A binder for this site on a ketosteroid isomerase from Rickettsiales faces a mixed chemical problem. Exposed isoleucines and a proline lie among acidic side chains, asparagines and lysines, so covering the nonpolar surface also means living beside charged and polar groups. Our starting point is a helical minibinder of 94 residues. Every structure here is computed, and every statement about binding is inferred from those models, with nothing measured.

Target sequence: MINYQNIKDLFSNLENNNSAEFFKNVADNVEWKVMGQHPLGGLYNSKESFLESTFHRLNKILKDGVILKVNDIFIDERKNVAIVEMDSISIAKDGKPFDNIYCWIVHFNDQVITKVHAYVDSALVKQLIEENE

Starting binder sequence: MGEVIRLVRELIRALRREAPDARRNAKVLNFLLDKMEEAAAAGKRKQFKFKARVALARARYAVRSEGIESDEVEDLMERIQEEAEEISEADDNN

Folding the sequences together gives this model.
């Protein structure tokens, strides 16, 4: 069963440049849907495809990679679902901040993430990609 | 790690005096300072240096975007970079 402290500890990895540790808890066949009309948007049906299309792509244009600061966590224990609100605090290699905002709805089977709906500011993602790729 | 924390705290205060309305930058920098203090207390030198590097990048952005021309701010950023680079990662367990 997921709880607040376990989710906070798991997501701290995304704050601390330790995304490899975070993704150890993500199923290889995760369903990860990035909402919105922008270059990173879409449905990804594996951890590998999600990482290649999103985190790895962004790491090439963000000075210190994707850095996500958790602002709030809401948990539905019966459905084994966490809702995590976050800000990006990354700086792009062009020196401009990528101050994006996120809401991830995260579904677990036991302690493993199996499905994510990721809501983001599409305009900021589009702008970042257009200006830095 | 203590000296870097002191310098970052002073940098935040100086940036606040130069650009008091740049609240997002101040919020991000204060968050990073808090996390640097946590890392230092936990002996997590890699995390500490990472947060210091991110804080410097944000501070440099703040200087550019607000048009800050302050020798104090530039000196603090240079000293933070030098002091943080000297922190050893050799025995960091995190």
């Amino acid at each position: 069963m997921i709880n607040y402290q376990n989710i906070k500890d798991l997501f701290s990895n995304l704050e601390n440049n330790n995304s490899a540790e975070f993704f150890k808890n993500v199923a290889d066949n995760v369903e990860w849907k990035v909402m919105g009309q922008h270059p990173l948007g879409g449905l990804y049906n594996s951890k590998e495809s999600f990482l290649e299309s999103t985190f790895h792509r962004l790491n090439k244009i963000l000075k210190d990679g994707v850095i996500l600061k958790v602002n709030d966590i809401f948990i539905d224990e019966r459905k084994n679902v966490a809702i995590v609100e976050m800000d990006s605090i990354s700086i792009a290699k062009d020196g401009k901040p990528f101050d994006n905002i996120y809401c991830w709805i995260v579904h677990f089977n036991d302690q493993v993430i199996t499905k994510v709906h990721a809501y983001v500011d599409s305009a900021l993602v589009k702008q970042l990609i257009e200006e830095n790729e | 790690m203590g000296e870097v924390i002191r310098l970052v705290r002073e940098l935040i205060r100086a940036l606040r005096r130069e650009a008091p309305d740049a609240r997002r930058n101040a919020k991000v920098l204060n968050f990073l300072l808090d996390k640097m203090e946590e890392a230092a207390a936990a002996g997590k030198r890699k995390q500490f240096k990472f947060k210091a590097r991110v804080a410097l990048a944000r501070a440099r952005y703040a200087v550019r975007s607000e048009g800050i021309e302050s020798d104090e701010v530039e000196d603090l950023m240079e000293r933070i970079q030098e002091e943080a680079e000297e922190i050893s990662e050799a025995d960091d367990n995190n």

The binder presents helices 2 and 3 to the target. Each variant carries mutations in the binder and is compared with the parent, the best design up to that point.

We begin with K27E and E78A. K27, on helix 2, sits close to the like-charged K69 of the target, while E78, on helix 4, makes no lasting contact. With these mutations, the binder may well bind more avidly, as the model has it, and the variant becomes the parent. E27 forms a salt bridge with target K69, although it also lies near target D87. Turning a repulsion into an attraction is a plausible reason, but the share due to E78A is unknown.

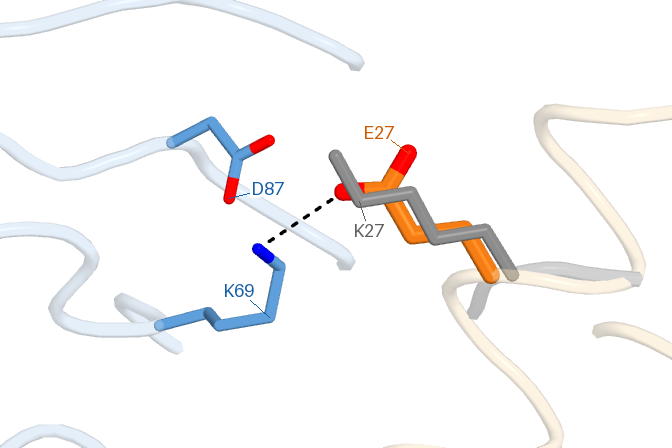
K27E beside target K69 and D87, with the old side chain in gray, the new one in orange and target residues in blue. In every panel, a dashed line is a polar contact in that particular model; the discussion ignores those that don't recur across predictions.

Next come F31R and F50Y. F31, on helix 2, rests against target E15, K69 and I89, and F50, on helix 3, against target N16, N17, D64 and I67. If both are made, the binder is predicted to bind far worse, so the parent stays. The model cannot place this variant reliably. Arginine may be ill suited to a spot between a lysine and an isoleucine, though this pair alone cannot assign blame.

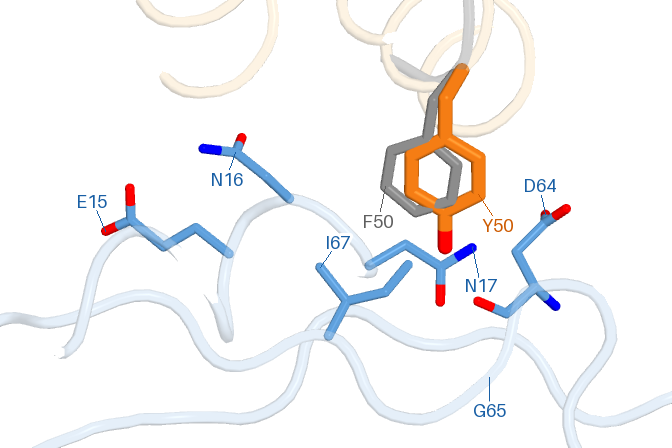
F50Y laid onto the parent's pose, near target N16, N17, D64 and I67.

F50Y now appears with E27M, which replaces the salt-bridge partner of target K69. In this variant, predicted recognition is about equal to that of the parent, which is retained. M27 only grazes target D87, while Y50 lies against target N17, D64 and I67 and hydrogen-bonds to the D64 backbone. The effects could be small or could cancel. Either way, tyrosine can be accommodated here, which points toward F31R as the earlier problem.

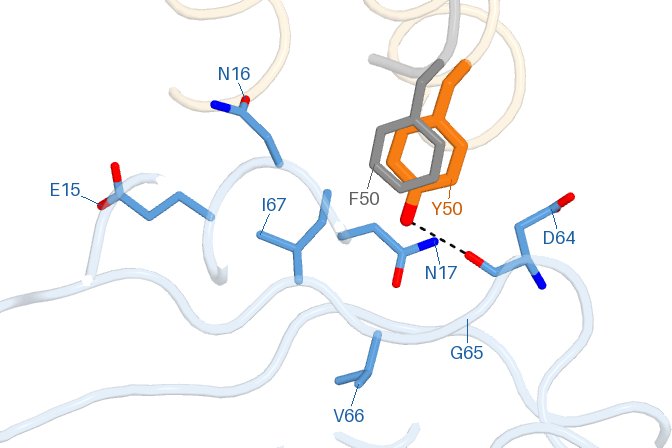
F50Y among target N16, N17, D64 and I67.

Consider R24F with A57Q. R24, on helix 2, forms salt bridges with target D87 and D99 and a hydrogen bond to the backbone of target S88. A57, on helix 3, just brushes target I91. The computed binding call is a loss, and neither mutation is kept. Q57 packs against I91, but F24 finds no stable partner. Losing the arginine's polar network is the likelier cause.

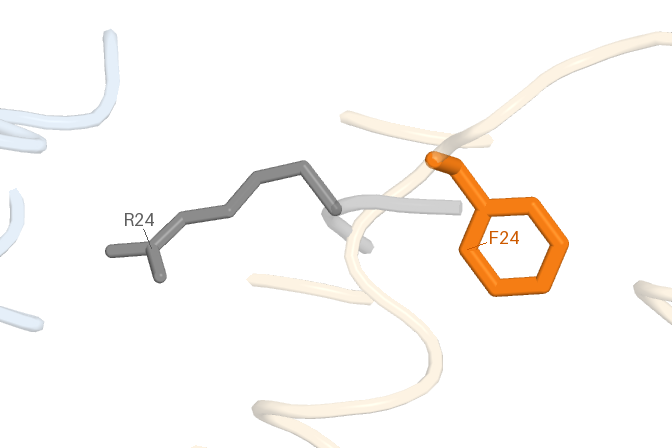
R24F with the old binder laid onto the new pose, and no target residue close enough to draw.

F50V shrinks the ring lying across target N16, N17, D64 and I67, and it comes with I80V on helix 4, away from the interface. With this pair, the binder may well bind more avidly in the prediction, and it becomes the parent. Of those neighbors, V50 keeps only D64, while binder K35 and K51 gain hydrogen bonds to target N16 and N17, respectively. A smaller side chain may let these polar groups meet, though I80V could also contribute.

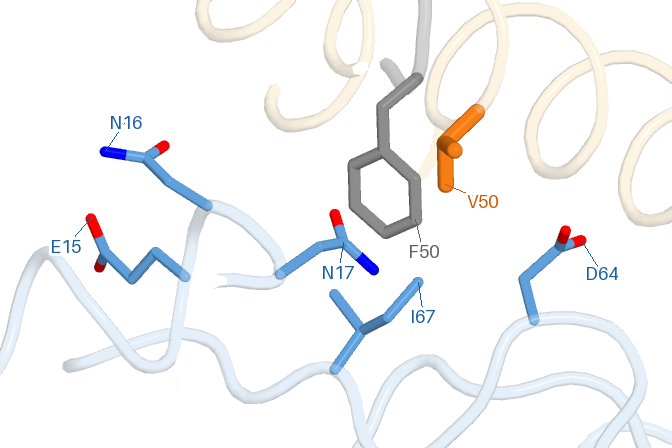
F50V near target N16, N17, D64 and I67.

R24K and R58I alter the arginines that form salt bridges with target D99. R24 also holds target D87 and S88, and R58, on helix 3, lies against target P97. If both are made, the binder is expected to bind far worse, and the parent stands. The pose shifts, leaving K24 against target I105 and I58 against target Y119, and binder E27 loses its salt bridge. The arginines probably help position the binder, but their roles are not separated here.

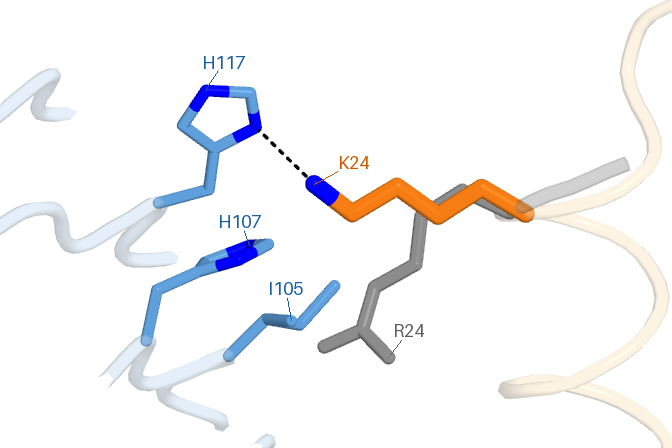
R24K with the old binder laid onto the new pose, near target I105, H107 and H117.

K51H changes a helix 3 lysine that hydrogen-bonds to target N17 and the backbone of target E15. In the K51H variant, modelled recognition is improved over the parent, so the mutation is carried forward. H51 keeps the backbone bond and packs against target N16, while binder Q47 gains a hydrogen bond to N16 and V50 reaches target N17. A compact ring that can still donate a hydrogen bond seems to fit this polar patch better than a flexible lysine.

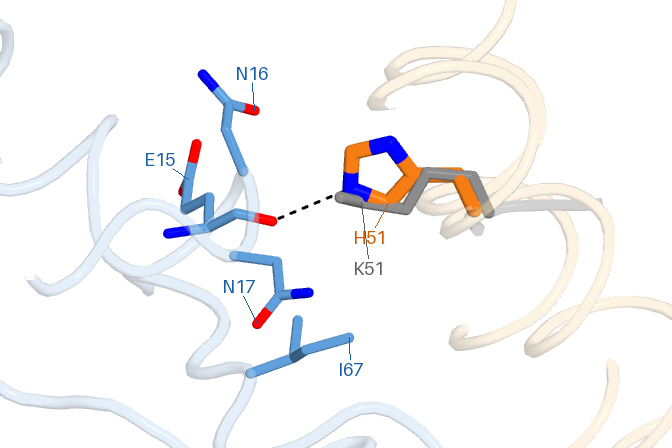
K51H beside target E15, N16 and N17.

E86A removes a charge from helix 4, at a position with no persistent target contact. The predicted binding call is essentially no change, and the parent is kept. A86 makes no contact either, which probably explains the indifference.

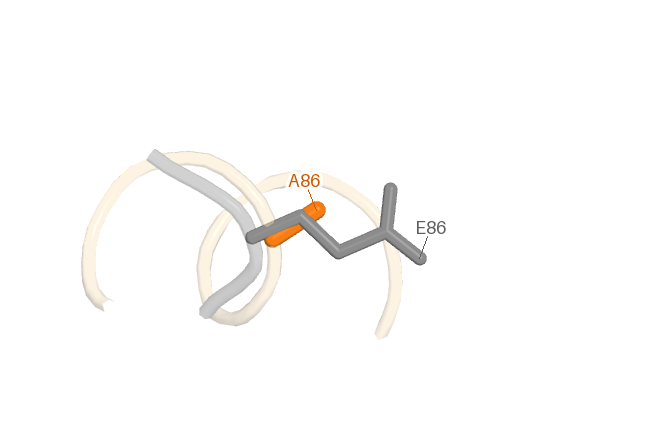
E86A, with no target residue close enough to draw.

K35H replaces the helix 2 lysine that forms a salt bridge with target E15 and a hydrogen bond with target N16. With K35H, the modelled binder may well bind less avidly, so K35 stays. H35 touches and hydrogen-bonds to E15, but the salt bridge and the bond to N16 are gone. Histidine is shorter and mostly neutral, and this position appears to need lysine's reach and charge. The same substitution can thus have opposite effects at different sites.

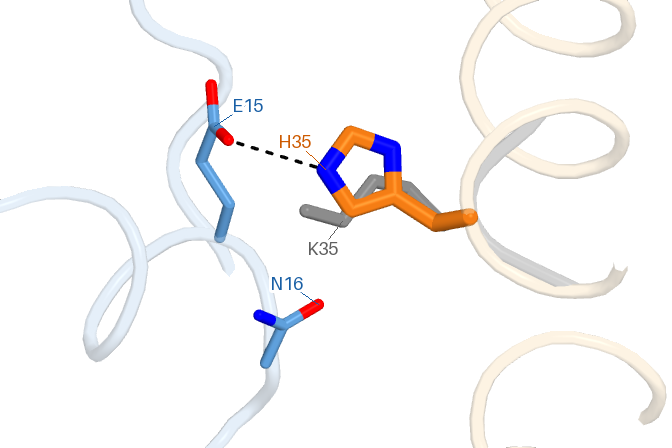
K35H beside target E15 and N16.

Now take F31E with E38H, both on helix 2. F31 spans target E15, K69 and I89, whereas E38 only skims target N16. If these are made, the binder is predicted to bind far worse, and both are set aside. E31 retains only K69, H38 has no lasting contact, and binder R24 loses its bonds to target D87 and S88. A carboxylate is probably a poor cover for I89, even with a lysine nearby.

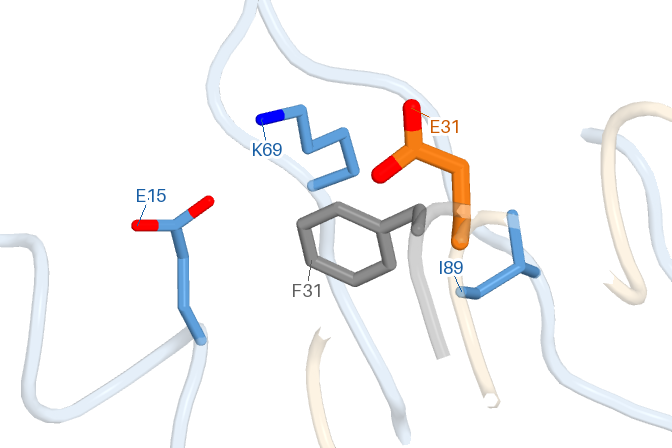
F31E among target E15, K69 and I89.

R58I is now made alone, replacing the arginine that lies on target P97 and pairs with target D99. In this variant, predicted recognition is far poorer than in the parent, which is unchanged. No reliable pose emerges, so there are no new contacts to read. Isoleucine cannot form the salt bridge, and this mutation could by itself account for the loss seen with R24K.

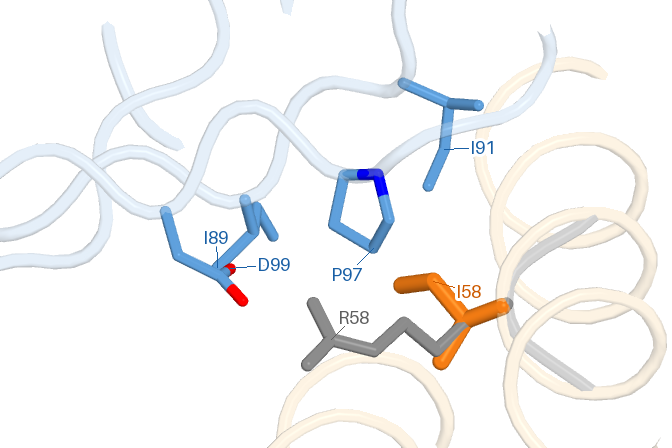
R58I laid onto the parent's pose, near target I89, I91, P97 and D99.

F31M puts a flexible nonpolar chain in place of the ring on target E15, K69 and I89. The computed binding call is a large loss, and F31 remains. M31 touches only K69, and binder R24 loses its hydrogen bond to target S88. Hydrophobicity alone seems insufficient: the broad, rigid ring may be needed to span this surface.

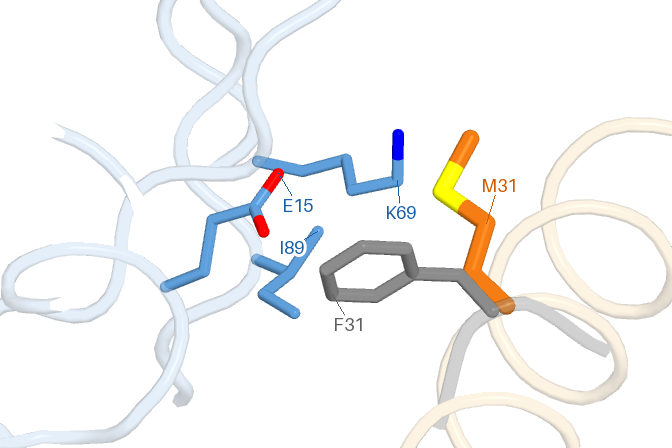
F31M among target E15, K69 and I89.

V4I, on helix 1 away from the target, comes with Q47K, on helix 3, where the glutamine touches and hydrogen-bonds to target N16. With these mutations, the binder may well bind less avidly by the model's estimate, and they are dropped. I4 stays out of contact, and K47 touches N16 without the hydrogen bond. An amide, which can both donate and accept, may suit asparagine better, though V4I is not excluded as a cause.

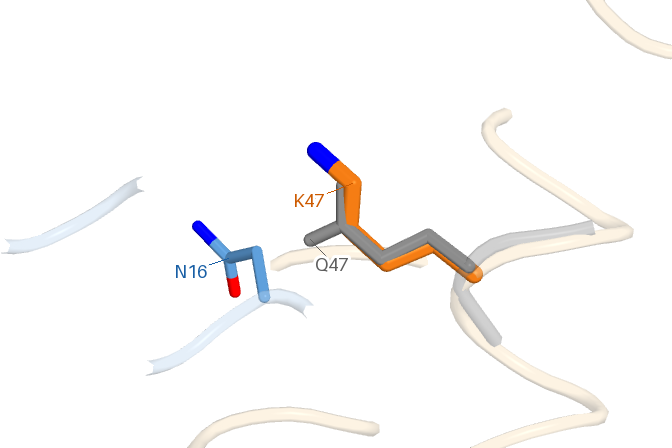
Q47K beside target N16.

F31Y adds a hydroxyl to the ring on target E15, K69 and I89, and Y61L replaces a helix 3 ring resting on target P97. If both are made, the binder is expected to bind far worse, so the parent holds. Y31 hydrogen-bonds to E15 and still covers K69 and I89. L61 keeps P97, although binder R58 loses touch with it. These modest contact changes do not explain so large a loss.

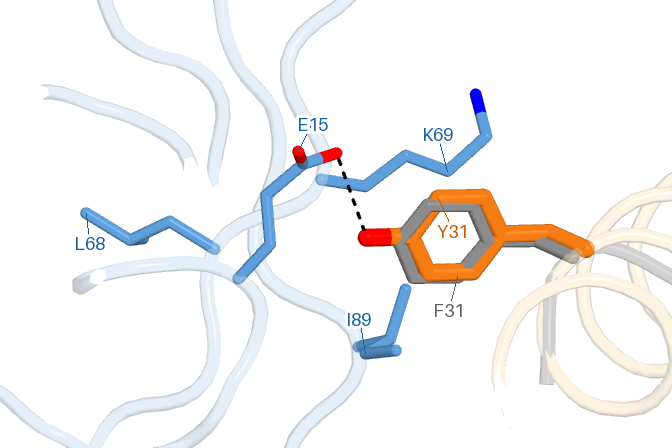
F31Y among target E15, L68, K69 and I89.

Y61L, at the contact with target P97, is also paired with V54Y, where a helix 3 valine touches target D64. In this variant, computed recognition roughly equals that of the parent, which is retained. Y54 hydrogen-bonds to the target backbone at D64 and V66 and reaches target I67 and I89, while L61 covers target I91 and P97. Binder L32, V50 and A57 lose contacts, perhaps offsetting these gains. The result casts suspicion on F31Y in the previous variant, unless Y54 is compensating for L61.

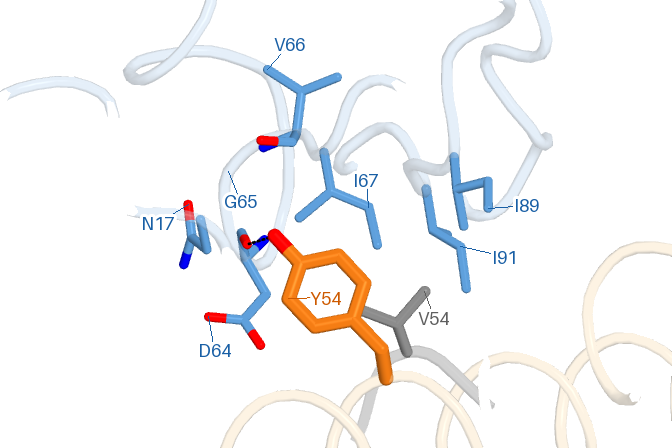
V54Y near target D64, V66, I67, I89 and I91.

R58L offers another nonpolar replacement for the arginine on target P97 and D99. The predicted binding call is a large loss, and R58 stays. L58 packs against target I91 and P97, but the salt bridge is gone and binder R24 loses its bond to target S88. Together with R58I, this suggests that nonpolar packing cannot replace the charge pairing with D99.

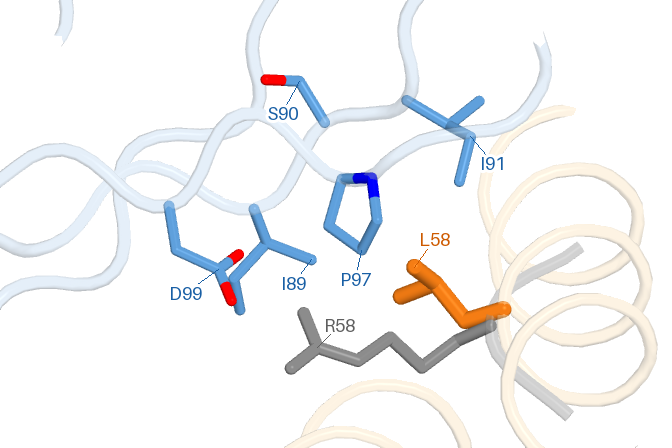
R58L near target I89, I91, P97 and D99.

K35S shortens the lysine bonded to target E15 and N16, while V54L enlarges the valine on target D64. With this pair, the binder may well bind less avidly in the model, and the parent is kept. S35 has no stable contact, and L54 touches target I67 instead of D64. The missing lysine is the likely cause, in keeping with K35H, though V54L is not tested alone.

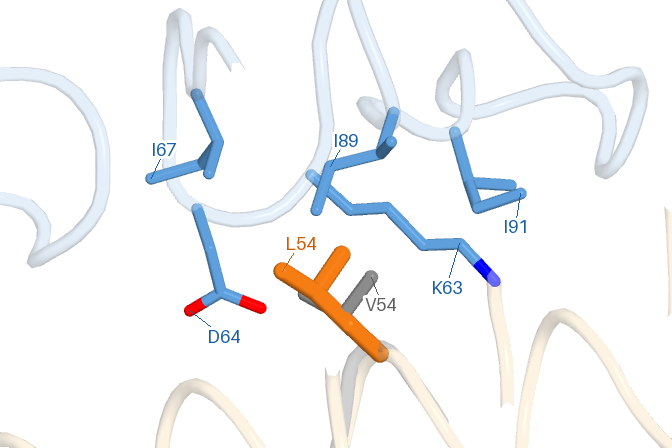
V54L near target D64, I67, I89 and I91.

V28Y replaces a helix 2 valine on target I89, and E38T replaces the glutamate at the fringe of target N16. If both are made, the binder is predicted to bind about equally well, and the parent stays. T38 makes no lasting contact. Y28 covers target K69, D87 and I89 and hydrogen-bonds to D87, but binder R24 loses its bonds to target S88 and D99. The tyrosine seems to trade one set of interactions for another.

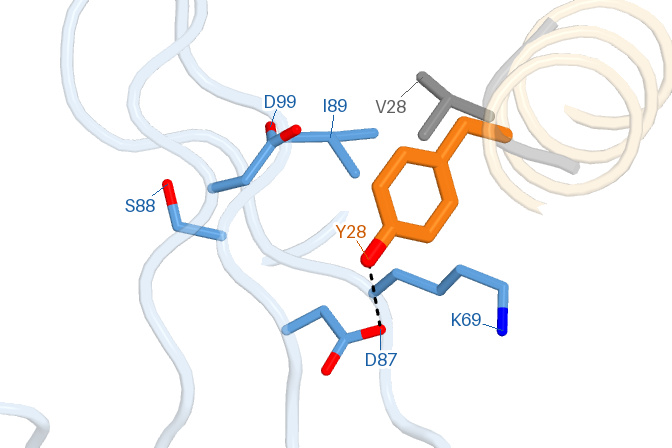
V28Y near target K69, D87, S88, I89 and D99.

The best design overall is the K51H variant, which also carries K27E, F50V, E78A and I80V. It is predicted to bind far better than the starting design, and its interface is modelled with confidence.

Final binder sequence: MGEVIRLVRELIRALRREAPDARRNAEVLNFLLDKMEEAAAAGKRKQFKVHARVALARARYAVRSEGIESDEVEDLMARVQEEAEEISEADDNN

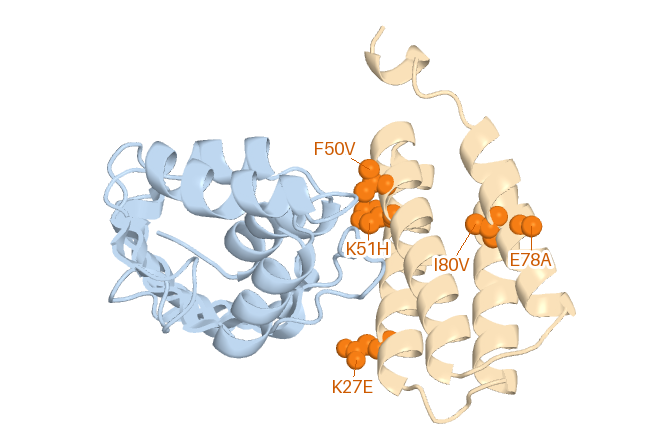
The whole final complex, with the target in pale blue, the binder in pale orange and side chains that differ from the start as orange spheres.

For this target, the predictions favor a nonpolar center held in place by well-matched polar groups. The clearest preferences on the binder are phenylalanine at 31, covering target I89 alongside V28 and L32, and arginine at 58, pairing with target D99. Arginine at 24 also appears useful for target D87, S88 and D99, although it is never changed alone. Around target E15, N16 and N17, the models favor lysine at 35, histidine at 51 and, less certainly, glutamine at 47 and a small valine at 50. Glutamate at 27 suits target K69, though methionine passes in one pairing.

The predictions argue against replacing F31, putting aliphatic residues at 58, shortening K35 and, probably, placing a positive charge at 27. Positions 28, 54 and 61 accept some substitutions, but added contacts there bring no predicted gain in variants that give up existing ones.